# Reviewing a minibinder against a transport-associated OB domain

A threonine one place from the end of the target chain offers a binder both a packing surface and backbone for strand pairing. The target is a transport-associated OB type 1 domain-containing protein from Campylobacterales, and the binder is an 80-residue minibinder. All structures and binding effects here are computed, not measured.

Target sequence: MNILKGDIVSIKESDSLMLVFMEVEGHIFNSLLLENSDENRLEVGMDVHLIFKETEVTLATTDSIVSERNSFVSKITHIENGKVLANIRLDFLGHDINALITKGALHGLKCKVGDEFQWIVKASEVTLQTL

Starting binder: DILIVKNIRLRNGVDVVVDFLFHEDGTATFIIDQYDKRTGKTIFIARRTVKGLTQDDVLYDDRKINRLVFKEYQAWAASQ

In silico complex, binder last:
């Protein structure tokens, strides 16, 4: 599980969707949530953990154009090969980001420790926990 | 109170949003809303208060959480 700490800076609501913008160390993340009942709504100014699975992290080359706004360039610090899956760790501002991908995907990326890649997480896969 | 807000895709492919509220008395309340693709609006499904549900369950035990939420969805669907 990847965990980052940030604060809510903006919330946009439309058509039963809620787009939550958070700042993490000067970078803007978003979470796309379905609008829920009024009880205990998220509010601007709240400190939150942003939580997302390693399997929901996609990697792309730095020159790739992607539709996801949660995309950040980081350096690969470690690659752990398993039988079916590989774990790729990146350094995001001193935080470990883990991406769990297939070995076929790893070979296609041709990535090495020290390389910079975009790491990408869908806004709909970001869980929020209040602090 | 601690709040966890999570989108969950149920076993039948239904997408819900669930608020998990963790109270100081050791109980947790979860509130389930379904996105209705036909209207573009959410539908209230259920609100339950239980003992024994933890924050770690919600974050790390997808099987337990999907089963818990799907049970409430099925009860709601049967009442429609």
């Amino acid at each position: 599980m990847n965990i980052l700490k940030g604060d809510i800076v903006s919330i946009k609501e439309s058509d039963s969707l809620m787009l939550v913008f958070m700042e993490v160390e000067g970078h803007i993340f978003n979470s796309l949530l379905l609008e829920n009942s009024d009880e205990n709504r998220l509010e601007v100014g709240m400190d939150v953990h942003l939580i997302f699975k390693e399997t929901e992290v996609t990697l792309a080359t730095t020159d790739s154009i992607v539709s996801e706004r949660n995309s950040f360039v980081s350096k690969i610090t470690h690659i752990e090969n398993g039988k079916v899956l590989a774990n790729i760790r990146l350094d995001f501002l001193g935080h470990d980001i883990n991406a769990l991908i297939t070995k076929g995907a790893l070979h296609g990326l041709k990535c090495k420790v020290g390389d910079e890649f975009q790491w990408i997480v869908k806004a709909s896969e970001v869980t929020l926990q209040t602090l | 109170d601690i709040l966890i807000v999570k989108n969950i895709r149920l076993r039948n492919g239904v997408d819900v949003v669930v608020d998990f509220l963790f109270h100081e008395d050791g109980t947790a309340t979860f509130i389930i809303d379904q996105y209705d693709k036909r209207t573009g609006k959410t539908i209230f499904i259920a609100r339950r208060t239980v003992k024994g549900l933890t924050q770690d369950d919600v974050l790390y035990d997808d099987r337990k959480i999907n089963r818990l939420v799907f049970k409430e969805y099925q009860a709601w669907a049967a009442s429609q």

The binder's first strand pairs with that threonine, Thr130, and with target Leu128. Every swap is in the binder, and each variant is compared with the parent sequence, the best design up to that point.

## 1. V17T+T42S

Binder Val17 rests on target Leu34, and binder Thr42 hydrogen-bonds to target Ser16 and Glu35. With these swaps, the binder is predicted to hold the target far more firmly, and both are carried forward. Thr17 keeps the Leu34 contact, Ser42 keeps only the Ser16 bond, and binder Tyr35 gains target Leu17. Other contacts disappear, so the size of the gain is unexplained.

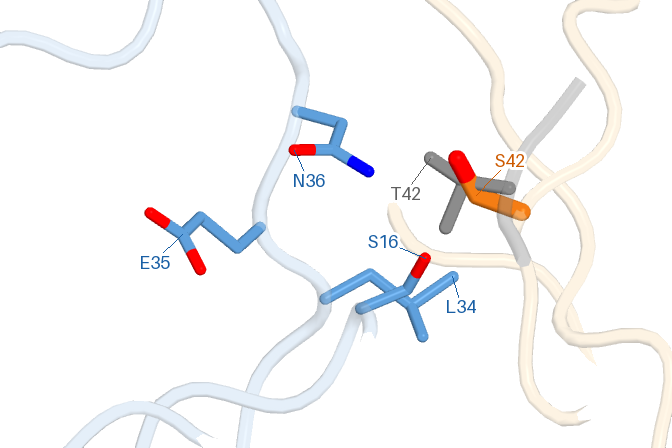
T42S with target Ser16, Leu34, Glu35 and Asn36, showing the old side chain in gray, the new in orange and the target in blue. In every panel, a dashed line is a polar contact in that particular model; a bond that most other predictions lack is treated as absent in the text.

## 2. L3Q+G40R

Binder Leu3 lies against target Asn40, Arg41, Leu42 and Thr130, while binder Gly40 shares a backbone hydrogen bond with target Ser16. By the model's reckoning, this variant binds about as well as the parent sequence, which stays. Gln3 bonds to the Arg41 backbone, and Arg40 forms a salt bridge with target Asp15. These polar links may offset the lost packing.

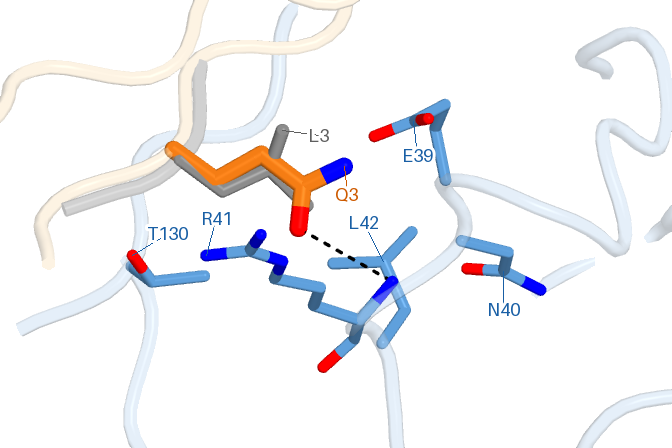
L3Q with target Glu39, Asn40, Arg41, Leu42 and Thr130.

## 3. D19N+R47K

Binder Asp19, on the second strand, grazes target Ser37 and Asn40, and binder Arg47, on the fourth, pairs with target Glu39. Predicted affinity improves, and both swaps are kept. Asn19 meets target Asn36, while Lys47 forms a salt bridge with target Asp38, which binder Ile31 now also touches. Removing a negative charge beside this acidic loop plausibly helps, though neither swap is tested alone.

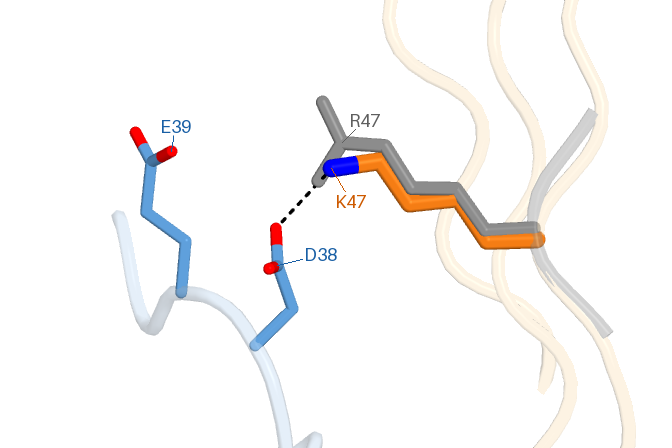
R47K with target Asp38 and Glu39.

## 4. L3N+I4N

Binder Leu3 covers target Arg41, Leu42 and Thr130, and binder Ile4 leans on target Gln129. The modelled hold is far weaker, and the swaps are dropped. Asn3 keeps the strand pairing and Asn4 bonds to Gln129, but both Asn3 and binder Val5 miss Leu42. Two adjacent asparagines, poor strand formers, may unsettle this edge.

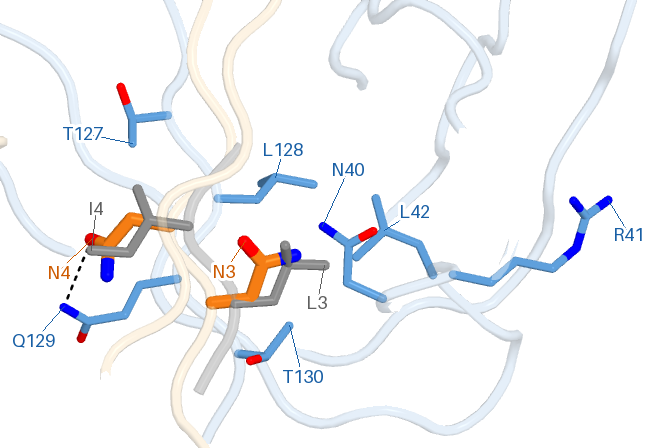
L3N+I4N with target Asn40 to Leu42 and Thr127 to Thr130.

## 5. V5M+L59Q

Binder Val5 nestles against target Leu33 and Leu42, and Leu59, on the binder's first helix, meets target Ile51. The model rates this variant a far weaker binder, so the parent sequence stands. No reliable pose emerges. Methionine may crowd the leucines, or glutamine may suit the nonpolar Ile51 poorly.

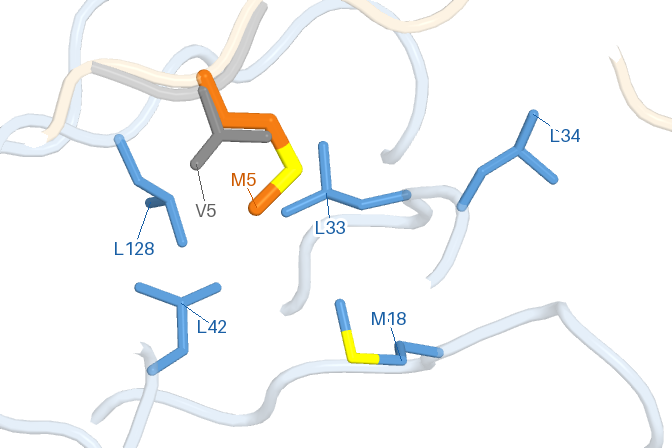
V5M laid onto the parent's pose, with target Met18, Leu33, Leu34, Leu42 and Leu128.

## 6. K6R+K47I

Binder Lys6 lies along target Thr127, and binder Lys47 pairs with target Asp38. Computed affinity falls sharply, and neither swap is kept. Arg6 still touches Thr127 but comes close to target Lys53, while Ile47 finds no lasting partner. Charge repulsion and the lost salt bridge could each contribute.

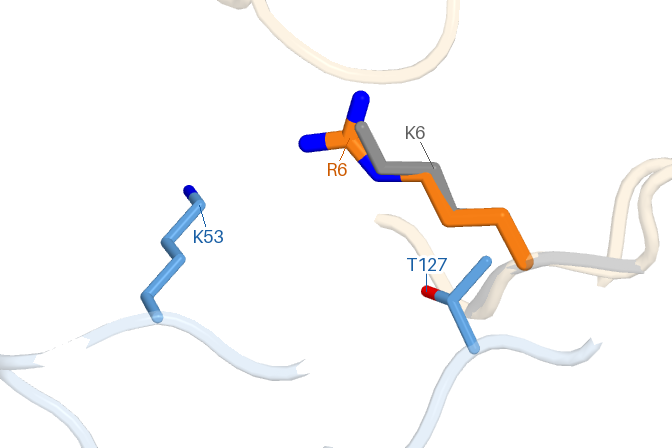
K6R with target Lys53 and Thr127.

## 7. L3N+I31H

Binder Leu3 contacts target Arg41, Leu42 and Thr130, and binder Ile31, on the third strand, contacts target Asp38. The predicted grip is about as firm, and the parent sequence stays. Asn3 bonds to the backbone of target Glu39 and Arg41, and His31 to target Asn36 and Glu39. Asparagine at position 3 is thus tolerable here, suggesting that I4N hurts variant 4 or that His31 compensates.

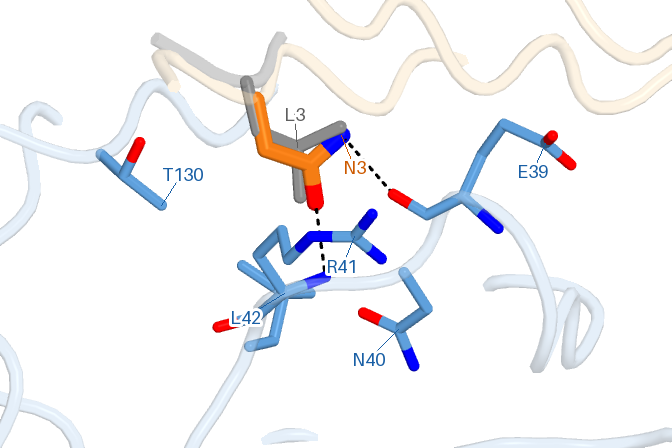
L3N with target Glu39, Asn40, Arg41, Leu42 and Thr130.

## 8. L3F+V5T

Binder Leu3 and Val5 share target Leu42, and Val5 also reaches target Leu33. By the model's estimate, the variant binds far more weakly, and it is set aside. Phe3 retains leucine's partners, whereas Thr5 loses Leu42. A hydroxyl among leucines may be costly, but the bulky ring could also be responsible.

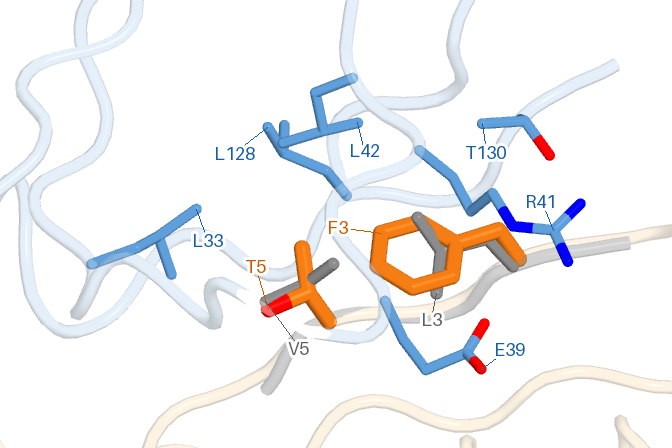
L3F+V5T with target Leu33, Glu39, Arg41, Leu42, Leu128 and Thr130.

## 9. K6Q+N7D+D33L

Binder Lys6 touches target Thr127, binder Asn7 bonds to the backbone of target Leu32 and Ser124, and binder Asp33 bonds to target Ser37. Expected affinity is badly compromised, and the parent sequence stands. The binder adopts a different pose, with Gln6 and Asp7 disengaged and its Leu33 on target Val9. Aspartate cannot donate hydrogen bonds to backbone carbonyls as asparagine does, which is one possible cause.

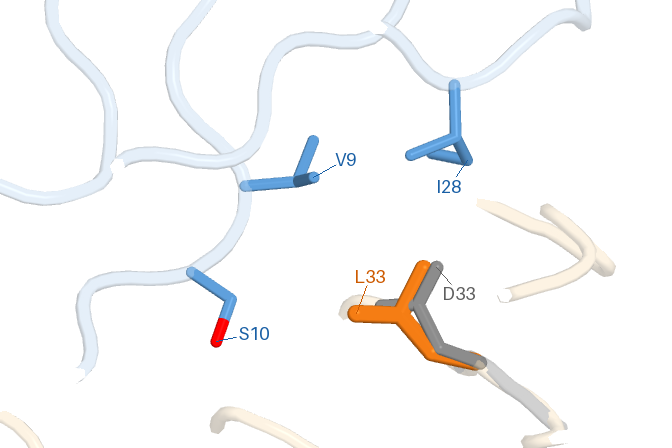
D33L with target Val9, Ser10 and Ile28, the old binder laid onto the variant's pose.

## 10. V5M+Y35W+Q55I

Binder Val5 meets target Leu33 and Leu42, binder Tyr35 meets target Leu17 and Leu34, and binder Gln55 bonds to target Gln129. With these swaps, the binder is predicted to hold far less firmly, and none is kept. The model cannot place it with confidence. Suspicion falls on V5M, shared with variant 5, although it never appears alone.

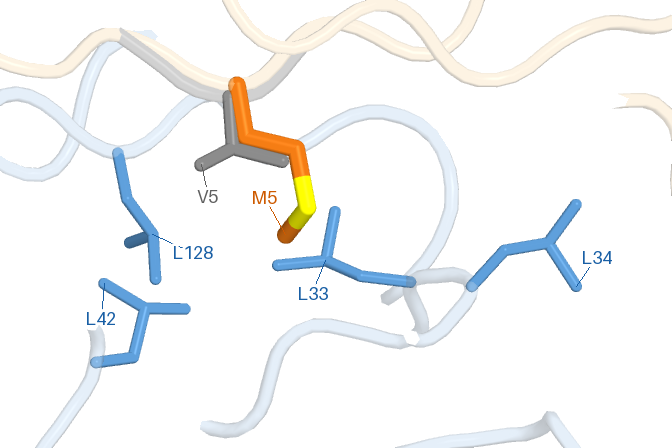
V5M laid onto the parent's pose, with target Leu33, Leu34, Leu42 and Leu128.

## 11. L3F+T17K

Binder Leu3 sits against target Arg41, Leu42 and Thr130, while binder Thr17 touches target Leu34 and bonds to its backbone. The model judges this a far weaker binder, and the parent sequence stays. Lys17 preserves both Leu34 contacts, Phe3 trades Arg41 for target Asn40, and binder Val5 and Leu21 lose packing. Either larger side chain may pry at its neighbors, and L3F has now accompanied two large losses.

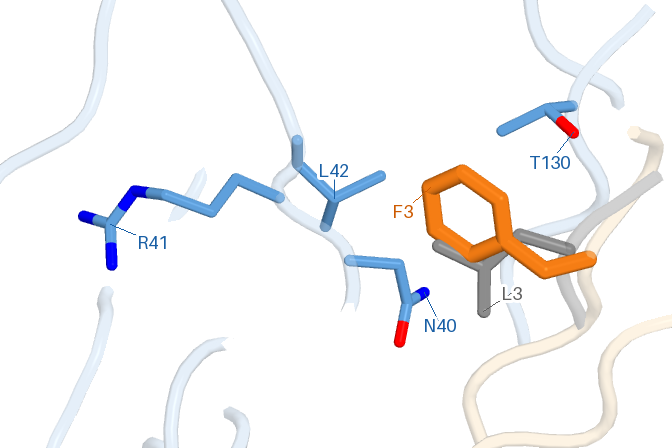
L3F with target Asn40, Arg41, Leu42 and Thr130.

## 12. L3I+K41Y

Binder Leu3 has the same target partners, and binder Lys41 only brushes target Ser16. Predicted affinity declines, and the swaps are dropped. Ile3 keeps its backbone bonds to target Thr130 but loses its packing, while Tyr41 remains peripheral. Isoleucine's branching may fit poorly, with no polar side-chain bond to compensate.

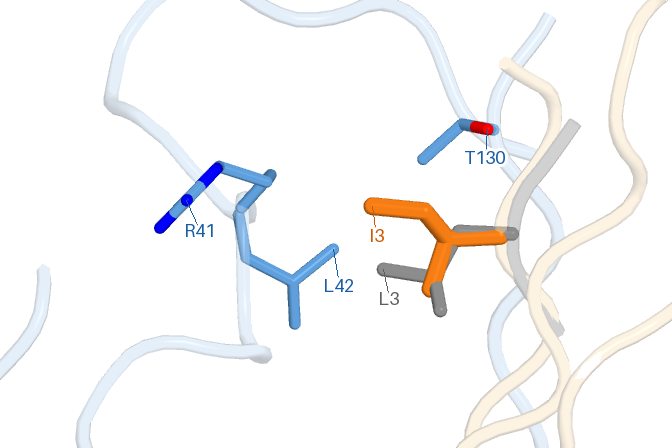
L3I with target Arg41, Leu42 and Thr130.

## 13. K6S+D33E

Binder Lys6 rests on target Thr127, and binder Asp33 bonds to target Ser37. The modelled hold is about as firm, so the parent sequence remains. Ser6 adds a hydrogen bond to Thr127, Glu33 skims target Leu34 and Glu35, and binder Lys47 gains target Glu39. These gains may balance several losses, including binder Val5's contact with target Leu42.

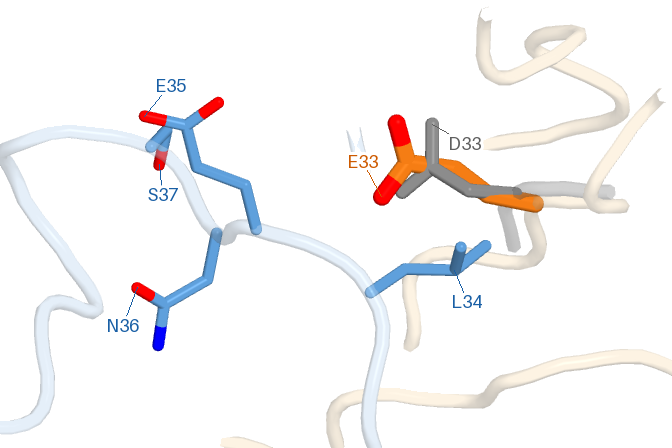
D33E with target Leu34, Glu35, Asn36 and Ser37.

## 14. I2T+Q34M+F44E

Binder Ile2, Gln34 and Phe44 lie at the fringe, near target Gln129, Leu34 and Ser37 respectively. By the model's reckoning, this variant is a stronger binder, and it becomes the parent sequence. The new side chains still hardly reach the target. Binder Thr17 gains target Leu33 and binder Ser42 bonds to the target's Glu35 backbone, while binder Asn19 and Tyr35 lose contacts. The benefit may be indirect, as the contacts do not clearly explain it.

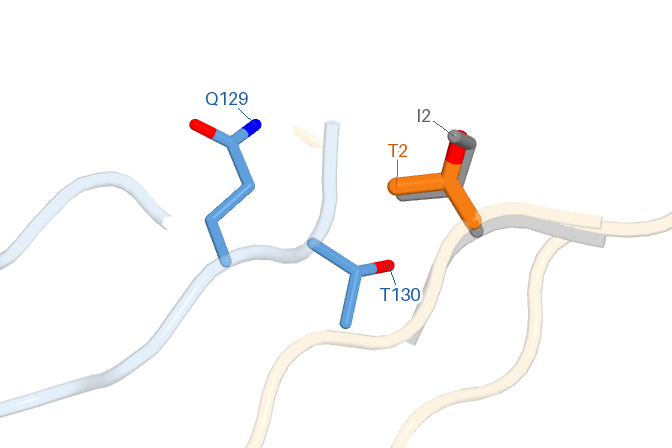
I2T with target Gln129 and Thr130.

## 15. T17F+L59G+Y60F

Binder Thr17 engages target Leu33 and Leu34, while binder Leu59 and Tyr60 cover target Ile51 and Met1. Computed affinity drops steeply, and the swaps are discarded. There is no trustworthy pose to inspect. Phenylalanine may be too large at position 17, and glycine removes a packing side chain and could loosen the helix.

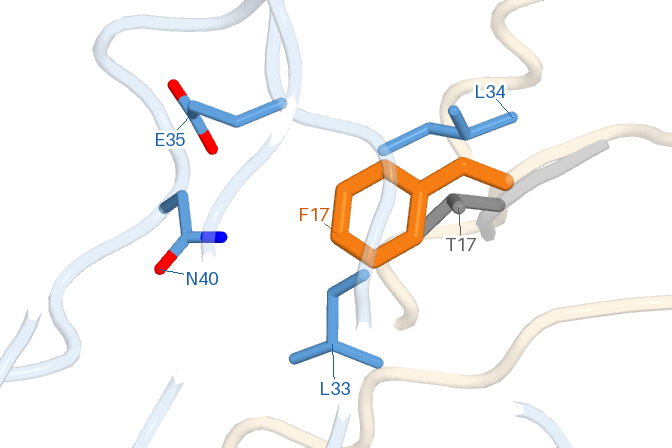
T17F with target Leu33, Leu34, Glu35 and Asn40.

## 16. D33Y+Y60R

Binder Asp33 bonds to target Asn36, and binder Tyr60 lies on target Met1. With these swaps, the binder is expected to hold about as firmly, and the parent sequence stays. Tyr33 touches target Glu35 and bonds to target Ser37, while Arg60 keeps the Met1 contact. Both positions appear to accept quite different side chains.

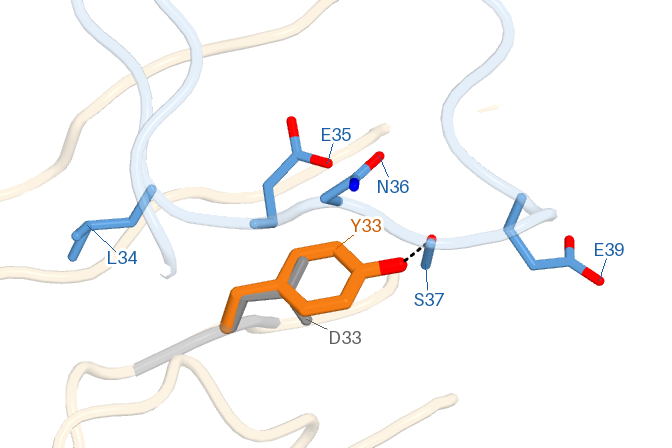
D33Y with target Leu34, Glu35, Asn36, Ser37 and Glu39.

## What this target wants

The best design is variant 14, which carries I2T+V17T+D19N+Q34M+T42S+F44E+R47K relative to the start. It is predicted to bind far better than the starting binder, with a confidently modelled interface.

Final binder: DTLIVKNIRLRNGVDVTVNFLFHEDGTATFIIDMYDKRTGKSIEIAKRTVKGLTQDDVLYDDRKINRLVFKEYQAWAASQ

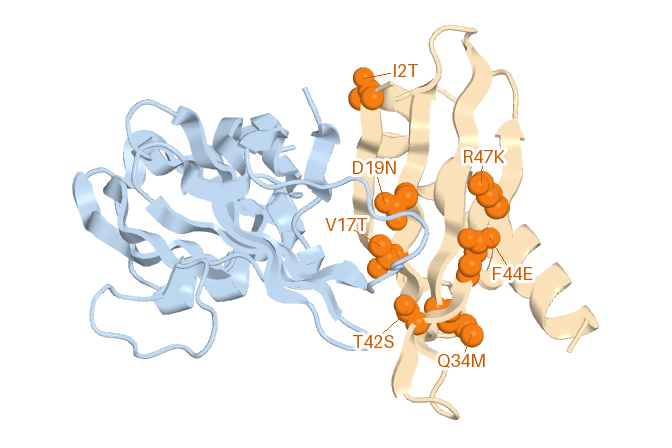
The final complex, with the target pale blue, the binder pale orange and the side chains that differ from the start as orange spheres.

The predictions favor a first strand paired with target Leu128 and Thr130. Along it, they favor isoleucine at binder position 4, a compact valine at 5 against target Leu33 and Leu42, and asparagine at 7 to bond with the target backbone. Position 3 suits leucine, though amides that bond to the nearby loop can be tolerated.

Along target Leu33 to Glu39, the predictions favor small hydroxyl side chains at binder positions 17 and 42, a neutral amide at 19 and a positive charge at 47. On the binder's helices, the best design retains Gln55, Leu59 and Asp62 opposite target Gln129, Ile51 and Lys53. Binder positions 33 and 60 allow more latitude.

The predictions argue against phenylalanine or isoleucine at binder position 3, asparagine at 4, methionine or threonine at 5, arginine at 6, aspartate at 7, bulk at 17, and giving up the charge at 47 or the leucine at 59. Each caution is an inference, because every swap comes with at least one other.